# Fitting a minibinder to a hydrophobic patch bordered by charge

A protein surface that mixes exposed leucines with arginines poses a chemical problem. A binder must cover the nonpolar side chains while leaving nearby polar groups with either water or a suitable partner. The site considered here, on the folate biosynthesis enzyme 2-amino-4-hydroxy-6-hydroxymethyldihydropteridine pyrophosphokinase, is such a surface.

Target sequence: MSLAWIGLGSNLDAPHSHVERALSELDQLPLTRRRRASSLYATRPVGPADQPDFINAVAQLETRLSPLALLDQLQALEQRHGRVRERRWGPRTLDLDLLLFDDRRLVTPRLTLPHPEMVKRAFVLVPLAEIAPALVLPDGRDVATLAAGLPDETPPTRVSPSMLPQSR

Starting 80-residue minibinder: EDYLGYNFFEKFNDLEPSEISKKSAKFLLASGYKDLQYMRKEGMFKDNEAGYEKNKQIFIELAKEYLGDDAEEFLKENLQ

Predicted structure:
């Protein structure tokens, strides 16, 4: 079994509901179960200032899938949530990002691990530090240290505790 | 060897044939072979055709080991 970390985001069509449903659906993927989920956070979008705030979360999965096989499953979930891809920075029904997969480093056209932007994104680091305060990235950097060292900007705001049970 | 640090079939290192159903083994094998074909199509085995063929042979051997009597039909369906 491998540990995988998933970033979740939505800012369209009841984003709180999309993130909560996606958290539940992650537990139903083939040969996979969800072990942990962060609280939900409201965050300011990157890009056009006229789009709504995001609801973000992070989940920890335990899986027998390969990184690319897991990515296929995540993309299928996004499609079931009605993914809209007209703008790089526009509103999104659901985004699922594979952030980490054990301590692996991988570079392919479809997937880069660790996720190349995660260390700069409060909407990833804050929820990740909530559920994995001792997590160390493959390059040796502590997630909790990275989260604490983010610039003085408007941080993600916890909106509601997850109603989903944590994995046993 | 694992090209680009990617092990297409590593999950079988810790599983005996008795520890996984044929349905789940077929899923993992097909997924691993899809990954292998994808990486070859994207040029990741350029100047390393031996690495591609080694992984294809590992796929065939694992199918025979984990799928028993189902292996021949499974390989026909998945090998192009």
């Amino acid at each position: 079994m491998s540990l995988a970390w998933i970033g979740l985001g939505s800012n369209l069509d009841a984003p709180h509901s999309h993130v909560e449903r996606a958290l539940s659906e992650l537990d139903q993927l083939p040969l996979t179960r969800r072990r942990r989920a962060s609280s939900l956070y409201a965050t300011r979008p990157v890009g056009p200032a006229d789009q709504p705030d995001f609801i973000n979360a992070v989940a920890q999965l335990e899986t027998r899938l390969s990184p690319l096989a897991l990515l296929d499953q995540l993309q299928a979930l996004e499609q079931r949530h009605g993914r809209v891809r007209e703008r790089r920075w526009g509103p999104r029904t659901l985004d699922l990002d594979l952030l980490l997969f054990d301590d692996r480093r991988l570079v392919t056209p479809r997937l880069t691990l660790p996720h190349p932007e995660m260390v700069k994104r409060a909407f990833v680091l804050v929820p990740l530090a909530e559920i994995a305060p001792a997590l160390v990235l493959p390059d040796g950097r502590d997630v909790a240290t990275l989260a604490a060292g983010l610039p003085d900007e408007t941080p993600p705001t916890r909106v509601s505790p997850s109603m989903l049970p944590q994995s046993r | 060897e694992d090209y680009l640090g990617y092990n297409f079939f590593e999950k079988f290192n810790d599983l005996e044939p008795s520890e996984i159903s044929k349905k789940s083994a077929k899923f993992l094998l097909a997924s691993g072979y899809k990954d292998l074909q994808y990486m070859r199509k994207e040029g990741m085995f350029k100047d390393n055709e031996a690495g591609y063929e080694k992984n294809k042979q590992i796929f065939i051997e694992l199918a025979k080991e984990y799928l028993g009597d189902d292996a021949e039909e499974f390989l026909k369906e998945n090998l192009q």

All structures and effects on binding described here were predicted by a model, and none was measured at the bench.

In the starting complex, binder Y6 reached from a loop to target S66, P67, L68 and L106, while helix 1 lay near target R64 and R104. Binder helix 2 placed S24, F27 and L28 against the patch formed by target P30, L31 and L65, then ran past target L68 toward P109 and R110. Each variant was made from, and compared with, the best design so far, called the template.

## Helix 2 and the surface around target L68

The first variant combined D35Y and Y38F, and it underperformed severely in silico. In the template, binder D35 hydrogen-bonded to target S66, binder Y38 hydrogen-bonded to the backbone of target R110, and both lay against target L68. The variant could not be placed reliably on the target. Either added bulk at position 35 or the missing hydroxyl at 38 could have been responsible.

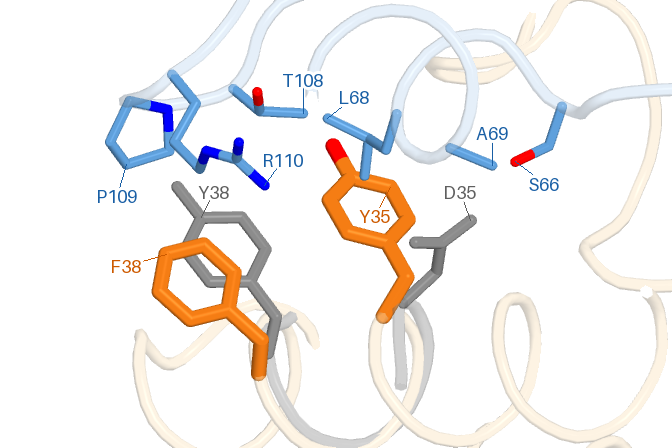
D35Y and Y38F are overlaid on the earlier pose near target S66, L68 and R110, with old side chains gray, new ones orange and target residues blue. The close-ups each come from a single predicted structure, whose polar contacts are dashed; the text goes by what most predictions agree on, which may be fewer bonds.

D35E with E42R was predicted to weaken binding. The first mutation lengthened the acid that met target S66, and the second reversed the charge of a side chain resting on target P109. No dependable pose emerged, so neither change could be singled out.

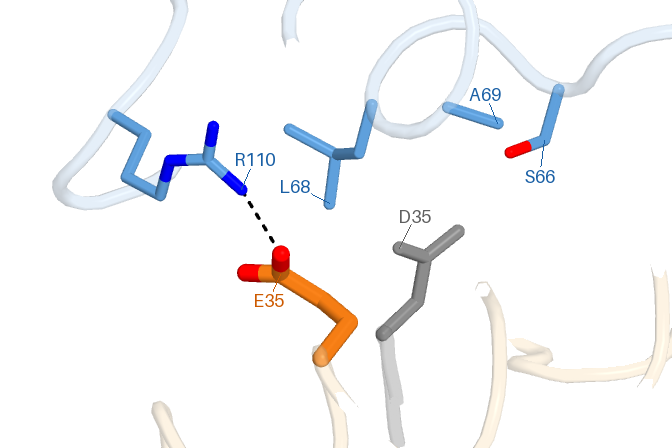
D35E is shown beside target S66, L68, A69 and R110.

## The N-terminal segment and its helix 2 neighbors

The variant carrying L4E and K11P outperformed the template in silico. Binder L4 had only grazed target residues 105 to 107, and E4 made no consistent contact. In helix 1, binder K11 had hydrogen-bonded to target S2 and leaned on R64, but it also sat near the positive target R104. Proline merely brushed target R64. Relief of charge repulsion may have outweighed the lost contacts, although the mutations were not tested apart. Both were carried forward.

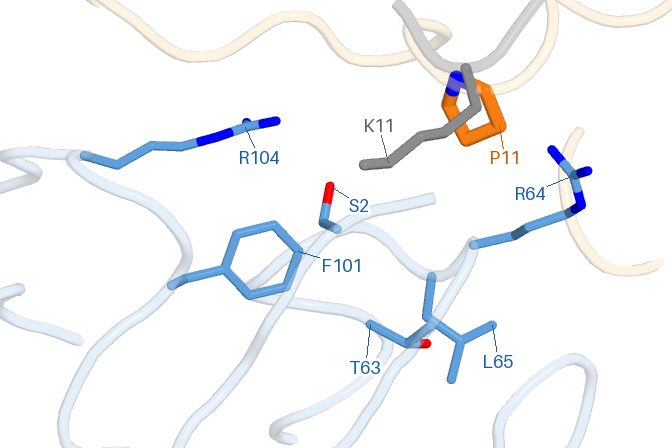
K11P is shown with target S2, R64, F101 and R104.

D35L alone was predicted to be strongly deleterious. Binder D35 lay close to the like-charged target D72, yet removing its charge left no trustworthy pose. Leucine resembles aspartate in shape but cannot hydrogen-bond to target S66 through its side chain, which suggested that shape alone was insufficient here.

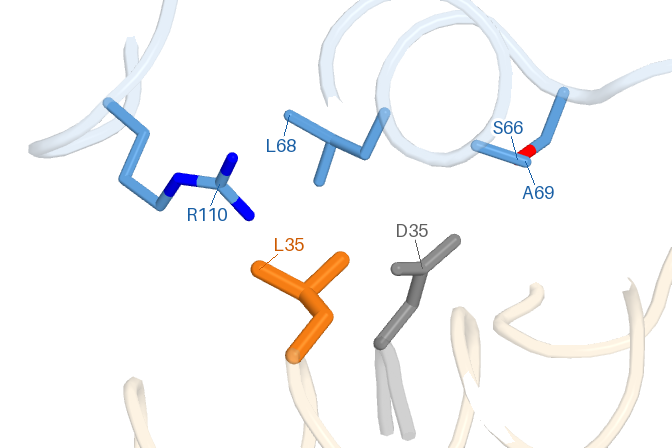
D35L is shown near target S66, L68, A69 and R110.

With Y6M, binding was predicted to weaken. The binder's tyrosine had nestled against target P67, L68 and L106 while hydrogen-bonding to S66 and the L68 backbone. Methionine only skimmed the leucines, probably because a flexible chain replaced neither the flat ring nor its hydroxyl.

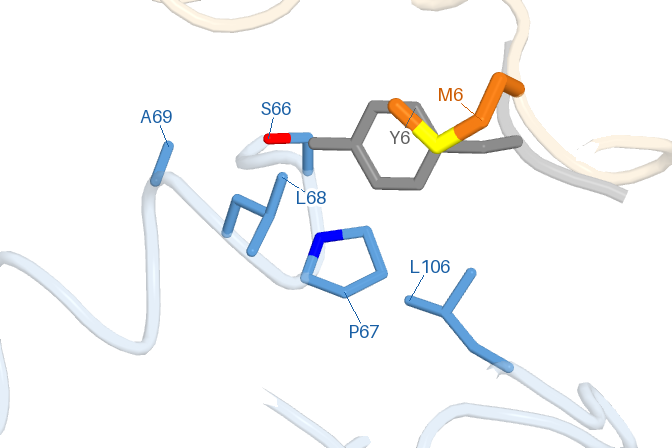
Y6M is shown among target S66, P67, L68 and L106.

Pairing E10D with D35L produced a variant that underperformed badly in silico. Binder E10 had formed a salt bridge with target R104, but the model was too uncertain to show whether a shorter acid could do so. D35L had already been damaging alone, so little could be learned about E10D.

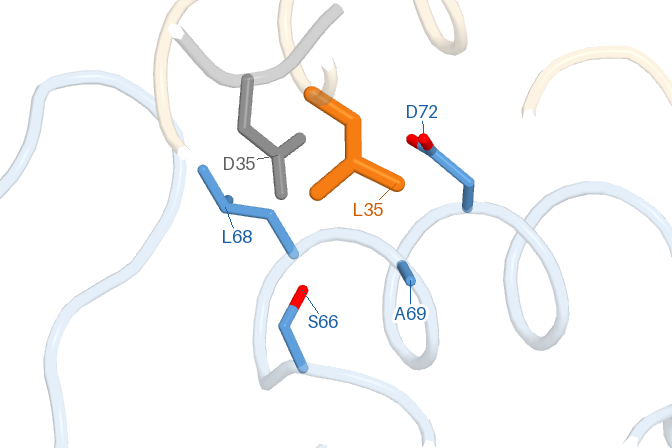
D35L is shown with target S66, L68, A69 and D72.

Y6M together with Y38Q was predicted to weaken binding greatly. Both of the binder tyrosines touching target L68 were replaced, and no convincing complex formed in the model. The setback exceeded that of Y6M alone, suggesting that Y38Q added a cost of its own.

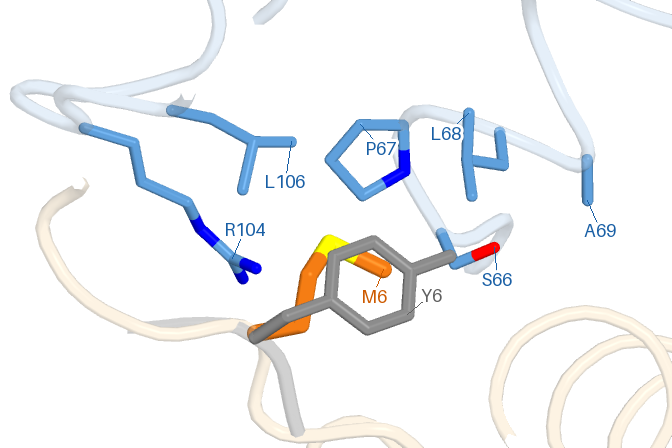
Y6M is shown beside target S66, L68, R104 and L106.

S31M with Y38F underperformed in silico. On binder helix 2, M31 reached target A69 and D72, whereas serine had scarcely met A69, and M39 gained contact with target P109. However, binder F38 kept only its packing against target R110, losing the backbone hydrogen bond and the contact with L68. The salt bridge from binder K34 to target D72 also disappeared. The new packing apparently did not repay these losses.

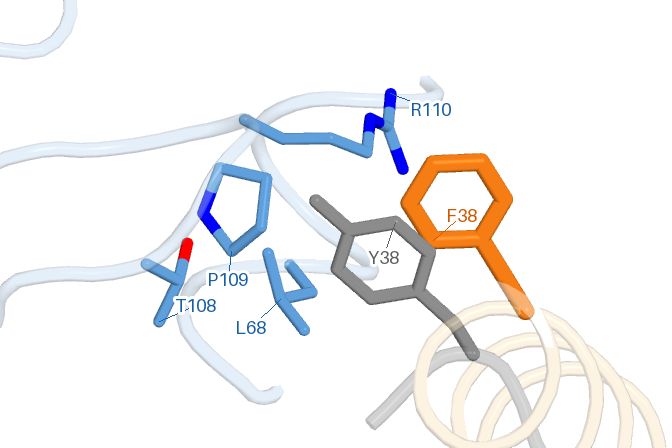
Y38F is shown with target L68, T108, P109 and R110.

## The flank at target R64

D14Y and M44K together were predicted to be highly deleterious. Binder D14, in helix 1, had formed a salt bridge with target R64, while binder loop residue M44 had no persistent contact in this template. The variant's placement was unreliable. Losing the ion pair and adding a positive charge near an arginine-rich surface were both plausible causes.

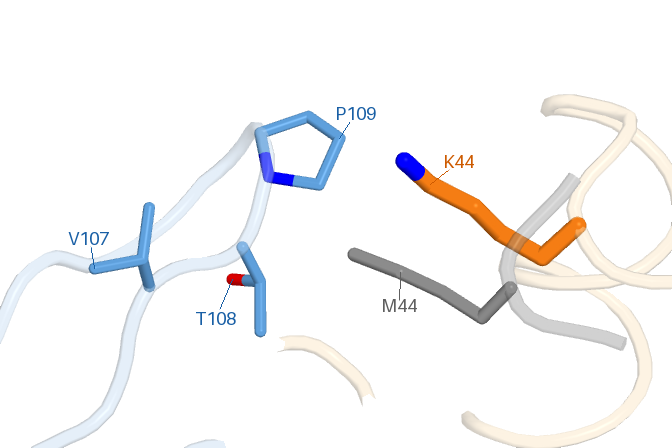
M44K is shown near target V107, T108 and P109.

For E10S with L15Y, the prediction was much weaker binding. Serine removed the charge that paired with target R104, and tyrosine enlarged a binder loop residue that had rested on target R64. Without a credible pose, the two effects could not be separated.

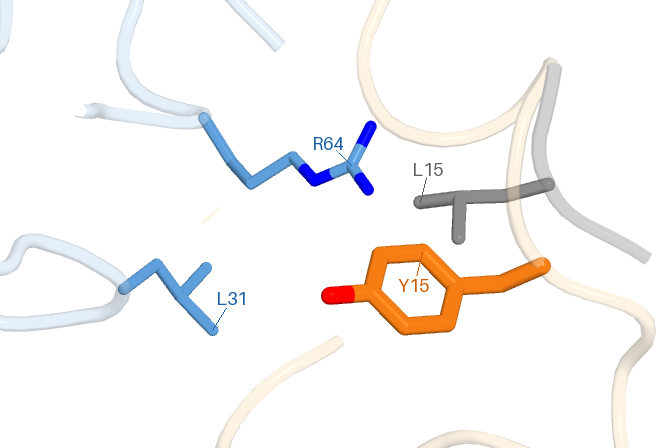
L15Y is shown beside target L31 and R64.

## The N-terminal segment near target L106

Y6F combined with E42K underperformed by a wide margin in silico. Binder F6 still touched target L68 and L106, but lost P67 and the hydrogen bonds to S66 and the L68 backbone. Binder K42 lay against target P109 as glutamate had. The contacts pointed to the missing hydroxyl, though the charge reversal may also have mattered.

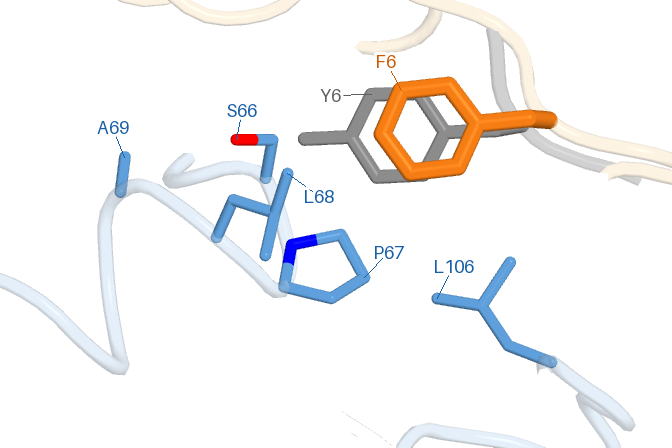
Y6F is shown among target S66, P67, L68 and L106.

The single mutation G5E was predicted to strengthen binding, and it entered the template. Neither residue at this loop position held a lasting contact with the target, but binder Y3 now settled against target R105, L106 and V107. The benefit therefore seemed indirect. Replacing a flexible glycine may have favored a loop shape that presented Y3 to the target.

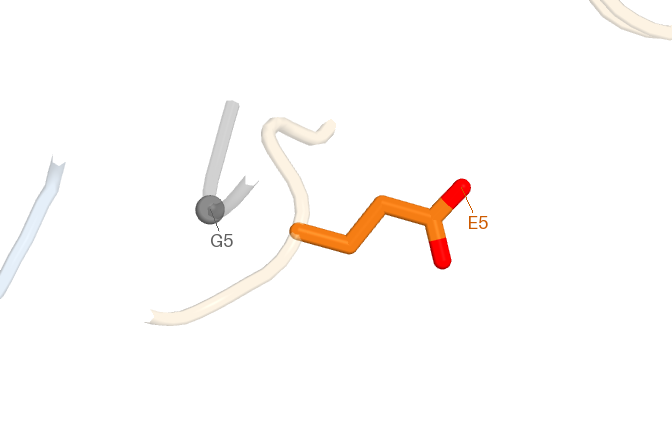
G5E is shown with the old binder laid onto the new pose and no target residue close enough to draw.

E10L with L62F outperformed the template by a wide margin in silico, and both mutations were kept. Binder L10 exchanged the salt bridge to target R104 for packing against F101 and R104, plausibly because an aromatic ring and an arginine's aliphatic stem offer nonpolar surface. Elsewhere, binder E4 gained contact with target L106 and binder M44 with target P109, although binder D35 lost a salt bridge to target R110 and binder K34 came near that arginine. Binder position 62, in helix 3, had no stable target contact before or after. L10 was the more visible explanation, but F62 might have contributed through the fold.

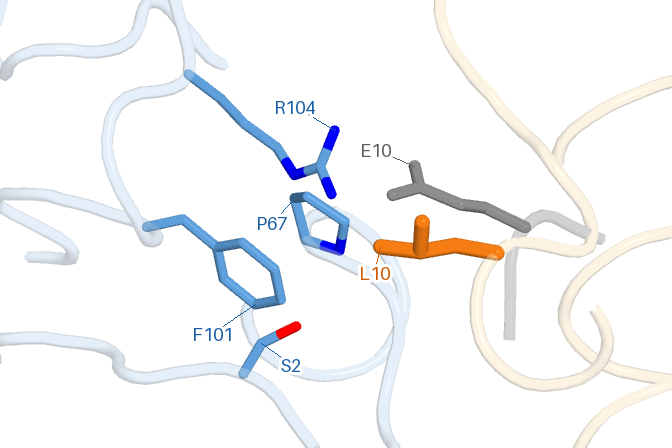
E10L is shown with target S2, P67, F101 and R104.

## Helix 2 against target P109 and R110

N13D with Y38E was predicted to be severely deleterious. Binder position 13 made no regular contact in either form. Binder Y38 had covered target P109 and R110, whereas glutamate engaged neither, despite the arginine's opposite charge. Binder Y3 and E4 also lost contact with target L106, suggesting a disturbance that spread across the interface.

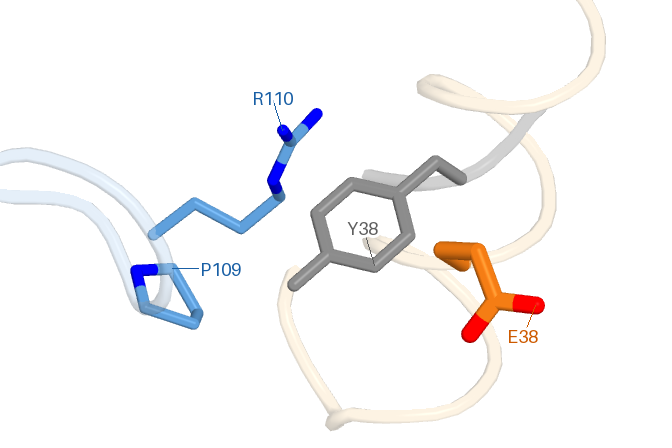
Y38E is shown beside target P109 and R110.

The N7D and E42D variant underperformed heavily in silico. Binder position 7 remained without a settled contact, and the shortened D42 hardly reached target P109. The binder shifted, bringing its F8 and F9 onto target L68, while its E5 replaced E4 as the salt-bridge partner of target R104. The small local changes did not readily explain this rearrangement.

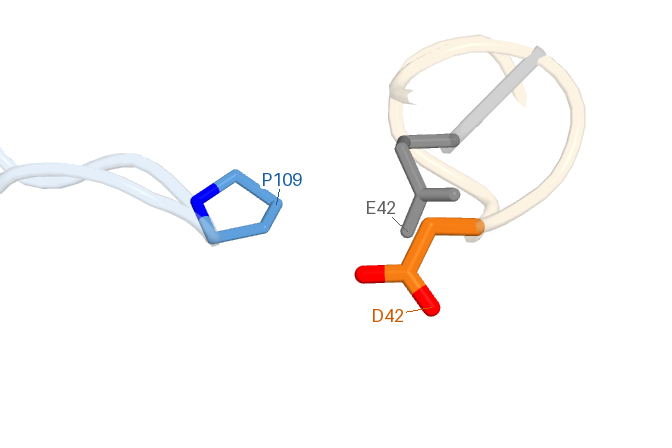
E42D is shown next to target P109.

D35N with Y38V was predicted to weaken binding sharply. Binder N35 stayed on target L68 and hydrogen-bonded to D72 and R110, but binder V38 had no sustained contact. The pose again moved, with binder F8 and F9 meeting target L68 and binder Y3 leaving target R105 and V107. New hydrogen bonds were evidently no guarantee of a better interface.

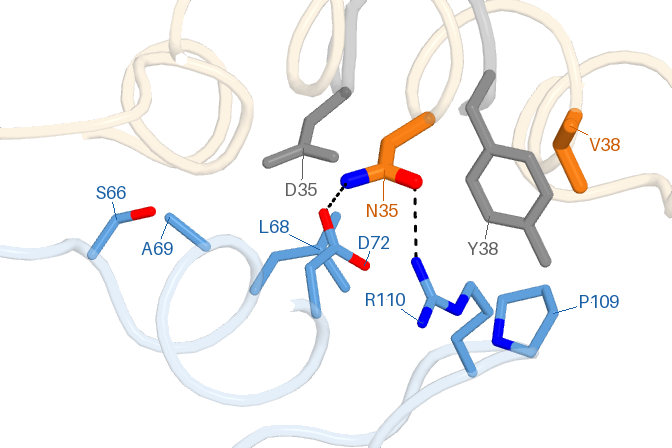
D35N and Y38V are shown with target S66, L68, D72, P109 and R110.

## The interface as a whole

The best design was the template established by E10L and L62F, which also carried L4E, G5E and K11P. It far outperformed the starting design in silico, and its interface was predicted with confidence.

Final sequence: EDYEEYNFFLPFNDLEPSEISKKSAKFLLASGYKDLQYMRKEGMFKDNEAGYEKNKQIFIEFAKEYLGDDAEEFLKENLQ

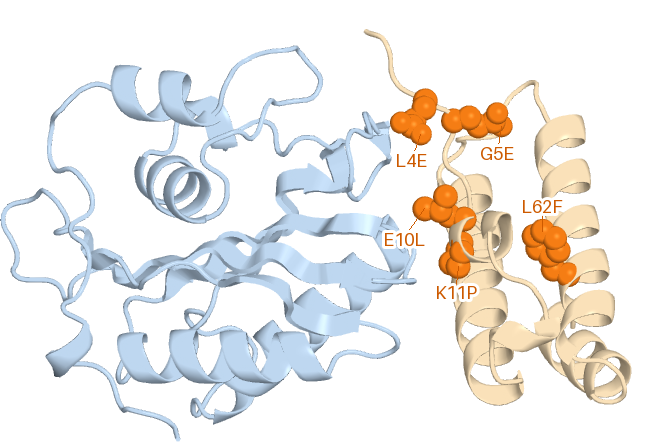
The final complex is shown with the target pale blue, the binder pale orange and side chains that differ from the start as orange spheres.

The predictions favored a binder built around tyrosine at position 6, packing on target P67, L68 and L106 and hydrogen-bonding to S66 and the L68 backbone. They also favored aspartate at binder position 35, beside target L68, and tyrosine at 38, over target P109 and R110. Every variant that altered these residues underperformed, although position 38 was never changed alone.

Around this center, the preferred design placed binder L10 against target F101 and R104, with an uncharged proline next to it. Glutamate in place of glycine at binder position 5 appeared to help Y3 lie along target residues 105 to 107, while binder E4 paired with target R104. Binder F27 and L28 covered the nonpolar patch at target P30, L31 and L65, but were never varied.

The predictions argued against trimming the tyrosines at binder positions 6 and 38 or making position 35 hydrophobic. More tentatively, since the evidence came from paired mutations, they disfavored positive charge at binder positions 11, 42 and 44, near the target's arginine-bearing loops.